Designing a minibinder against a Streptomyces HEAT repeat protein

The target is a HEAT repeat domain-containing protein from Streptomyces.

Target sequence, possibly a single domain: MTGPKSPTAWIESARQELDAPDAGRRDSCLEVVSDVLETGLLARDDAARDDAVRVVERLVAVALSDEGYELRESALHALCTATAPYELTHRVVAPLAAADGMEPLLLEYVLGVLGATGDRAALPAVGRFLRHHDSGVRREAADAVKELRWRLHPAREGTA

The site is a largely helical surface, with acidic side chains flanking a patch of small residues. The binder has 68 residues and meets it mainly through helix 3.

Starting binder: SIEAVREALLAISREVGDPESKVRILEEILRRYGGRFSPSERLLVQRWLKVYSREYRKKMRKSGLRRR

Predicted complex (target, then binder):
């Protein structure tokens, strides 16, 4: 039943602050969101998972918005953090595939998020960065392709 | 097992307070146990290491803005 306080209560407060009018408050909220996602606690019940999906969708929207660099980085950082304790579906993060004009550091976050989905649909999006002019972006794209291929073909060593 | 690795990573997340220490711990885990990890276990540890490394760099960038 309900145990200690529900993870929903923790993320719900952060969701409300993502609508704050002050950019400094929104950035602080993104740090809290990242910390909460890092715990993995939102995977424990269905309502918390639904709230987590809505937060992830909002983070994607912030990352693709015309917000300043710091807010977009904080949103992408939170998304990357979420990829570790959760299985983010490609559908939820797929809009990041339109991130062609981002600064190289932000693109590295995007590639990490898409690579972590384990979904074949992410391959075209990450693959087009294999020839990017920035070496960090190229390295992250190669890592993302490797992760996706491993997830899609766990036999690893069977390829001709 | 992958579940044991996942639980250890979550414990580090909750118990270690700073990203620099998290990075050092994960680097040591990879050095000490890396040859024993399955490919999926190694990828998971490396995913978290990237997350903490980026968090550390982000925090250092913000701290540098607050230096004199």
């Amino acid at each position: 039943m309900t145990g200690p306080k529900s993870p929903t209560a923790w993320i719900e407060s952060a969701r409300q602050e993502l609508d704050a009018p002050d950019a400094g408050r929104r950035d602080s909220c993104l740090e809290v969101v990242s910390d909460v996602l890092e715990t993995g606690l939102l995977a424990r019940d269905d309502a918390a998972r639904d709230d987590a999906v809505r937060v992830v969708e909002r983070l994607v929207a912030v990352a693709l918005s015309d917000e300043g660099y710091e807010l977009r980085e904080s949103a992408l950082h939170a998304l990357c953090t979420a990829t570790a304790p959760y299985e983010l579906t490609h559908r939820v993060v797929a809009p990041l595939a339109a991130a062609d004009g981002m600064e190289p550091l932000l693109l590295e976050y995007v590639l990490g998020v898409l690579g972590a989905t384990g979904d074949r649909a992410a391959l075209p999006a990450v693959g087009r960065f294999l020839r990017h002019h920035d070496s960090g972006v190229r390295r992250e794209a190669a890592d993302a392709v490797k992760e996706l291929r491993w997830r899609l073909h766990p036999a690893r060593e069977g390829t001709a | 097992s992958i579940e044991a690795v996942r639980e250890a990573l979550l414990a580090i997340s909750r118990e270690v307070g700073d990203p620099e220490s998290k990075v050092r711990i994960l680097e040591e885990i990879l050095r000490r146990y890396g040859g024993r990890f399955s490919p999926s276990e190694r990828l998971l540890v490396q995913r978290w290491l990237k997350v903490y490394s980026r968090e550390y760099r982000k925090k250092m960038r913000k701290s540098g803005l607050r230096r004199r």

Each trial is compared with the baseline, the best design so far. All structures and effects come from computation, and none from experiment.

Trial 1. The replacement L43F, in binder helix 3, has a neutral predicted effect. Leucine rests against target W150, and phenylalanine also reaches target K146 and E147. The extra contacts bring no evident benefit, so leucine stays.

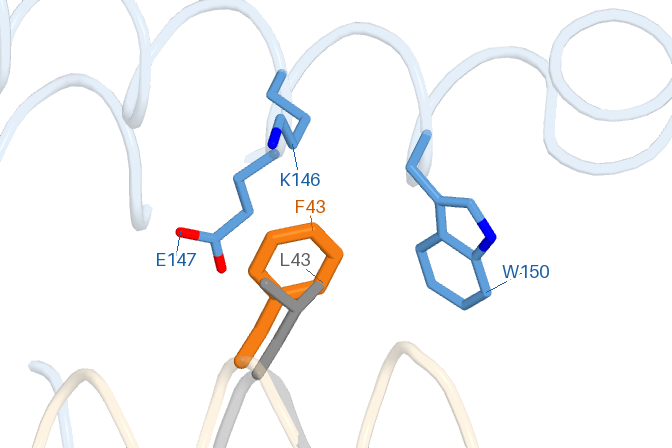
L43F, with the old side chain gray, the new one orange, and target K146, E147 and W150 blue. Throughout, dashed lines are the polar contacts of just the one model drawn; only those that persist from model to model count as bonds in the text.

Trial 2. For R54H, further along helix 3, the predicted effect is neutral. Histidine still touches target Y109 but gives up arginine's salt bridge to target E140, suggesting that this bridge is dispensable. The baseline stands.

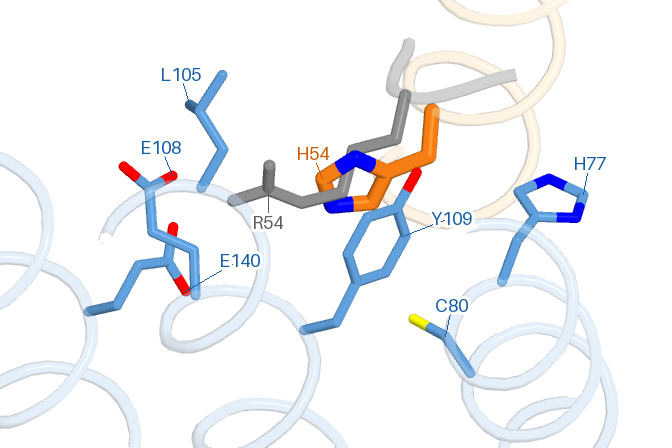
R54H beside target C80, Y109 and E140.

Trial 3. W48Y, Y52M and R54E together have a neutral predicted effect. The new residues retain contact with target A84, E38 and Y109, respectively. Contact with target P85 and several polar links disappear at no apparent net cost. None is adopted.

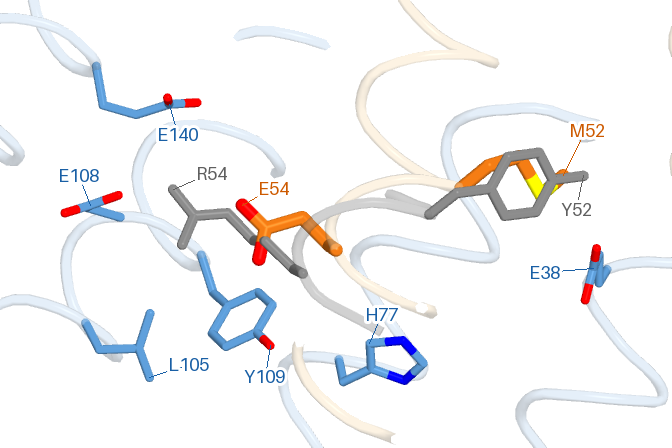
R54E and Y52M with target E38, Y109 and E140.

Trial 4. With R57G in helix 3, the predicted effect is neutral. Neither arginine nor glycine touches the target consistently here, which may explain the indifference. Arginine stays.

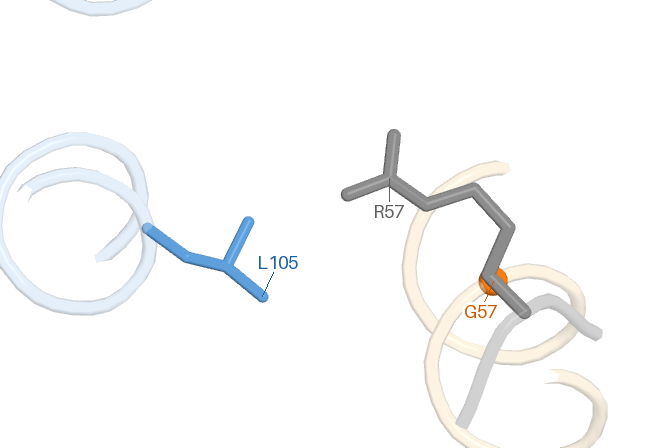
R57G near target L105.

Trial 5. R54F has a large positive predicted effect. The ring gives up the salt bridge to target E140 and lies against target C80, E108, Y109 and E140. Elsewhere, binder R47 gains a hydrogen bond to target T83. The position may favor snug, uncharged packing over an ion pair, although histidine shows that a ring alone is insufficient. F54 enters the baseline.

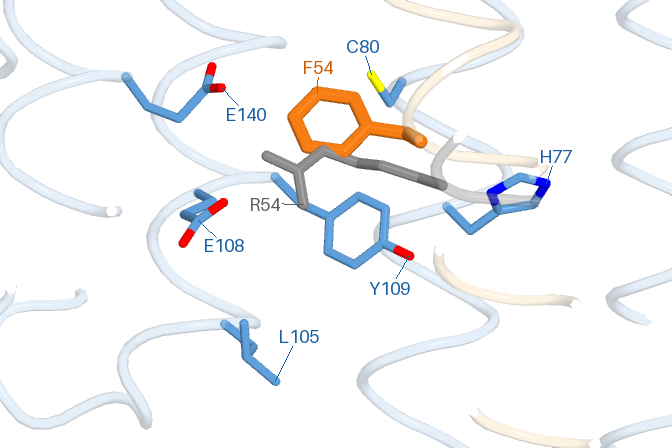
R54F among target C80, E108, Y109 and E140.

Trial 6. Combining K22H in helix 2 with K50Y and R61V in helix 3 gives a strongly negative predicted effect. The three original residues form salt bridges: K22 to target E38, K50 to target E140 and D143, and R61 to target E73. All are lost and the binder shifts. New packing by tyrosine and valine apparently cannot compensate.

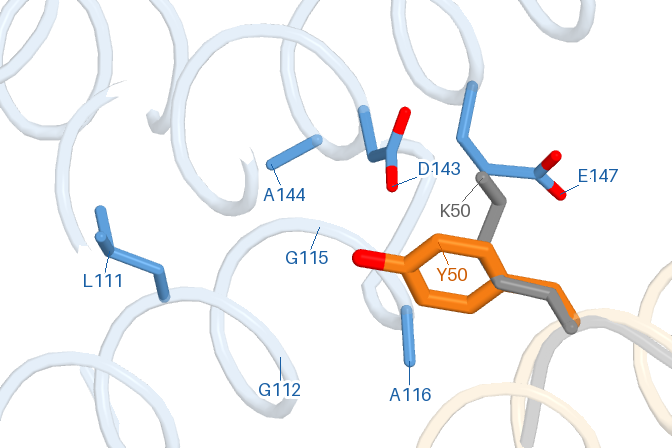
K50Y near target G115, A116 and E147, with the old binder overlaid on the new pose.

Trial 7. For K22Y, R47K, K50G and E55I, the predicted effect is strongly negative. No reliable bound arrangement emerges. In the baseline, binder R47 hydrogen-bonds to target T83 and the G112 backbone and pairs with target E147. Lysine keeps the charge but may not reproduce that network, and two other salt-bridging side chains go with it.

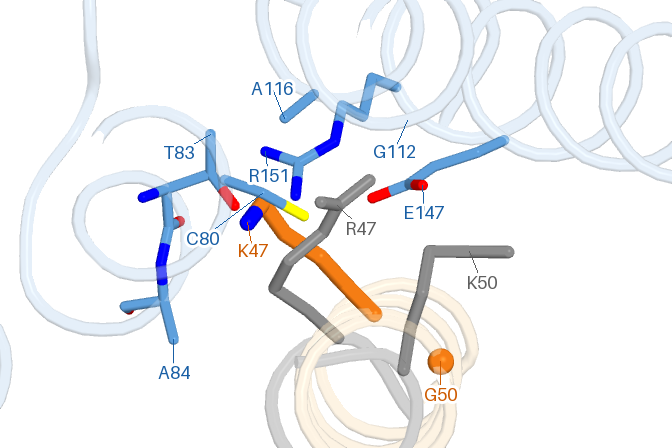
R47K and K50G overlaid on the earlier pose, near target T83, G112 and E147.

Trial 8. Y52Q, F54M and R57K produce a negative predicted effect. Glutamine gains a hydrogen bond to target E38, but methionine retains only target C80 and Y109 as partners. Lysine loses the links that binder R57 now makes to target E108 and the L105 backbone. Either loss could matter, and the baseline is retained.

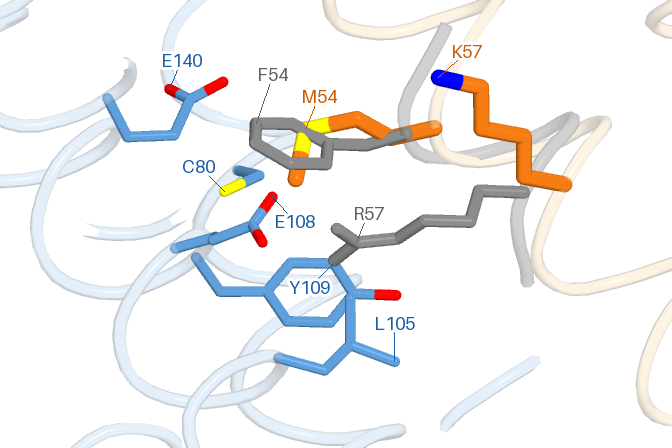
F54M and R57K beside target C80, L105, E108 and Y109.

Trial 9. With R47W, K50Y, K58N and R68Y, the predicted effect is large and negative. The binder cannot be placed with confidence. Four positive charges vanish, three of which paired with target E31, E140, D143 or E147. Lost attraction and added bulk are both plausible causes.

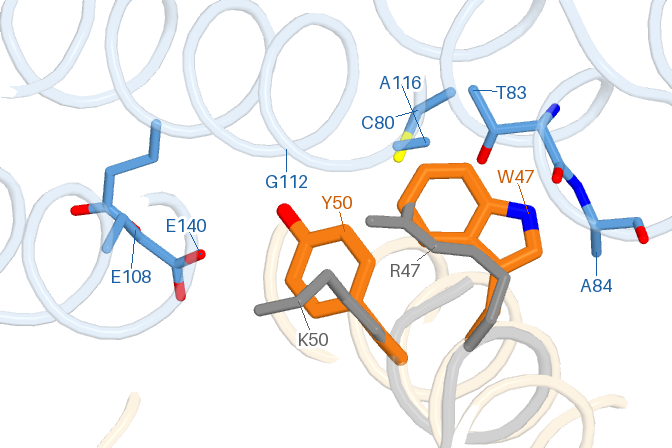
R47W and K50Y overlaid on the earlier pose, near target T83, A116 and E140.

Trial 10. K22R, R47E, E55S and K58E have a strongly negative predicted effect. Again the modelled complex is uncertain. Binder positions 47 and 58 previously paired with target E147 and E31, so glutamates there probably turn attraction into repulsion.

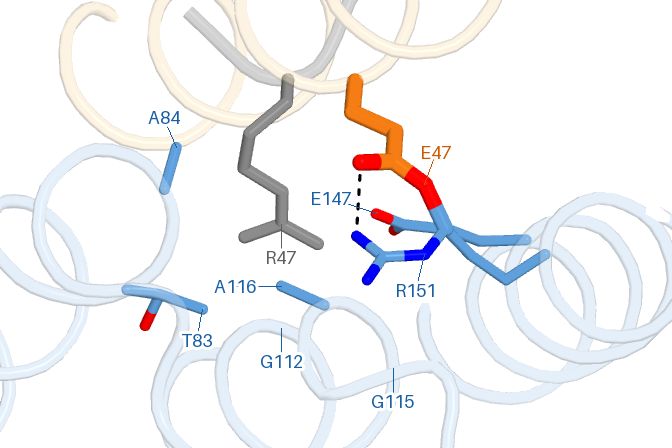
R47E with target T83, E147 and R151.

Trial 11. For P39Q, E55R and R57D, all in helix 3, the predicted effect is positive. Binder E55 sat near the like-charged target E38, whereas arginine bridges to both target D35 and E38. Glutamine packs more fully against target W150, and aspartate loses the contacts of binder R57. The reversal at 55 is a likely contributor, though it is not isolated. All three join the baseline.

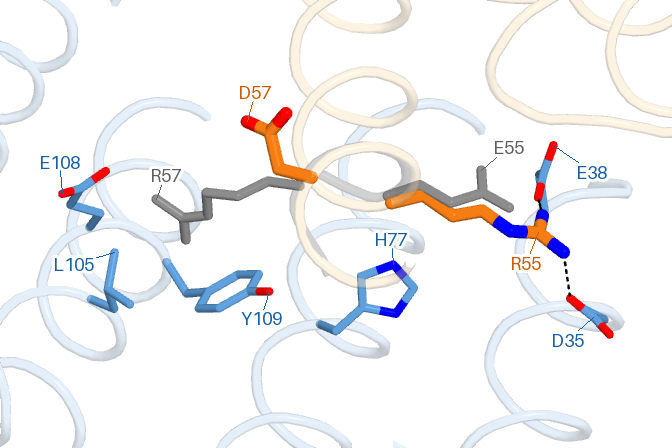
E55R and R57D with target D35, E38 and E108.

Trial 12. R14H, F37L, Q39M and R47V give a strongly negative predicted effect. Valine touches only target A84, abandoning arginine's polar network, and histidine in helix 1 loses the hydrogen bond to the target T39 backbone. Methionine's added contacts with target E157 and G158 seem a poor exchange.

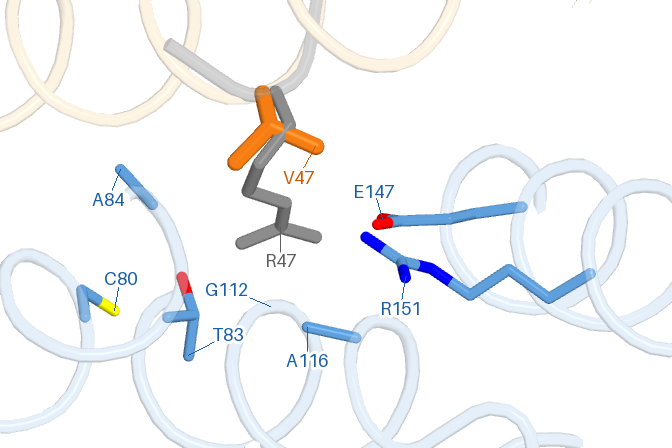
R47V near target T83, A84 and E147.

Trial 13. When S13K, F37L and R61I are combined, the predicted effect is strongly negative. Lysine keeps a hydrogen bond to the target E38 backbone but loses serine's bond to its side chain. Isoleucine still touches target L105 but cannot make arginine's polar links to target E73 and Y109. Binder loop position 37 has no lasting target contact, though an indirect effect is possible.

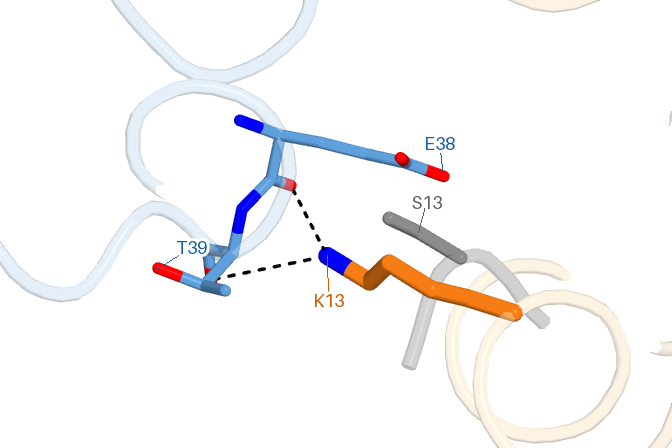
S13K beside target E38 and T39.

Trial 14. L10K, F37W, S40K and R47Y have a large negative predicted effect. The first three new side chains find no stable target partner, and the binder moves. Tyrosine hydrogen-bonds to the target C80 backbone but loses the links to target T83 and E147, again suggesting that arginine is hard to replace.

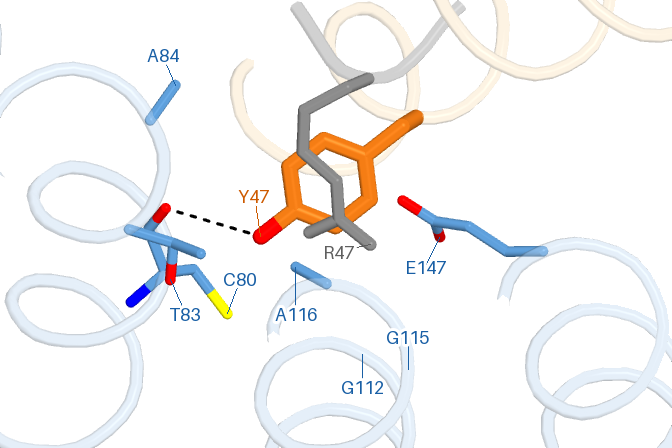
R47Y among target C80, G112, A116 and E147.

Trial 15. For R36L, L43K and L44F, the predicted effect is negative. Binder L43 lay against target E147, W150 and R151, while lysine keeps only W150, perhaps because its charge sits poorly near R151. Binder position 36 stays out of contact, and 44 still only grazes target A84. The baseline stands.

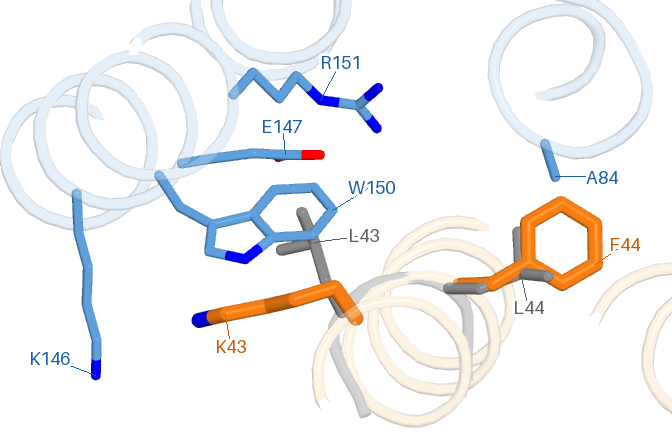
L43K and L44F with target A84, E147, W150 and R151.

Trial 16. S40Y, Y52K and F54Y yield a strongly negative predicted effect. Lysine gains a salt bridge to target E38, but the binder is displaced. Its Y40 lies against target E147, W150 and R151, and its Y54 leaves target C80 and Y109 for E73 and H77. Either tyrosine could drive the shift.

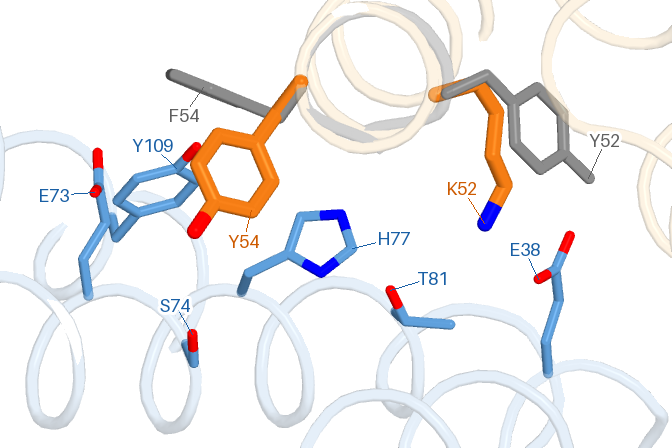
F54Y and Y52K near target E38, E73 and H77, with the old binder overlaid on the new pose.

Trial 17. F54T alone has a neutral predicted effect. Threonine loses target E108 but holds target C80 and Y109, so an aromatic ring appears unnecessary in this background. The baseline keeps F54.

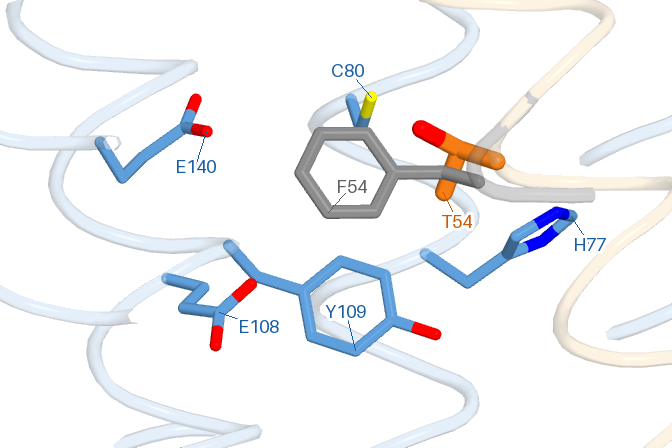
F54T beside target C80, E108 and Y109.

Trial 18. With W48Y, Y52K, F54T and K58R, the predicted effect is positive. Lysine adds a salt bridge to target E38. Arginine keeps the bridge to target E31, adds one to E73 and hydrogen-bonds to S74. Tyrosine retains target A84, and threonine target C80 and Y109. Better charge pairing plausibly explains the gain, but no single replacement can be credited. All four are kept.

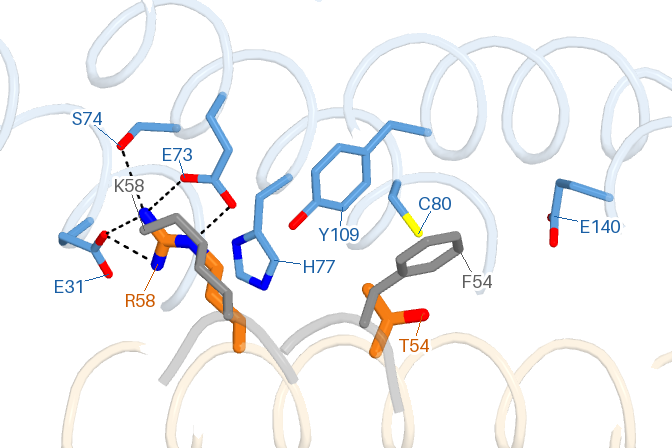
K58R and F54T with target E31, E73, S74, C80 and Y109.

The trial 18 design is the best overall and is predicted to be far better than the start. It carries P39Q, W48Y, Y52K, R54T, E55R, R57D and K58R.

Final binder: SIEAVREALLAISREVGDPESKVRILEEILRRYGGRFSQSERLLVQRYLKVKSTRYDRKMRKSGLRRR

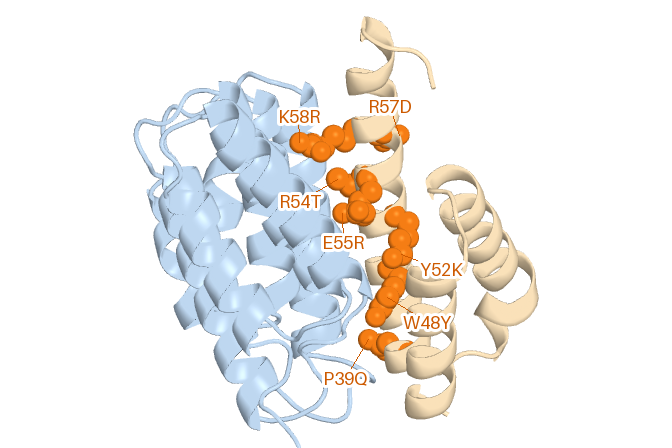
The final complex, with the target pale blue, the binder pale orange and side chains that differ from the start as orange spheres.

The predictions favor a helix 3 that presents positive side chains to the target's acids. Binder K52 and R55, helped by K22 in helix 2, meet the target D35 and E38 patch. Binder R58, R61 and K62 cover the target E31 and E73 patch, and binder K50 pairs with target E140. Arginine appears especially suited to position 47, linking target T83 and E147. Every variant lacking it fares far worse, although each has other replacements too.

Between these charges, the predictions favor uncharged packing: binder L43 against target W150 and R151, an aromatic residue at 48 against target A84, V51 against target C80 and T81, and phenylalanine or threonine at 54 against target C80 and Y109. Binder S13 and R14 add support at target E38 and T39. The predictions disfavor removing several salt bridges at once, facing the target's acids with acids, and combinations that put bulky aromatics at binder positions 40, 47 or 50.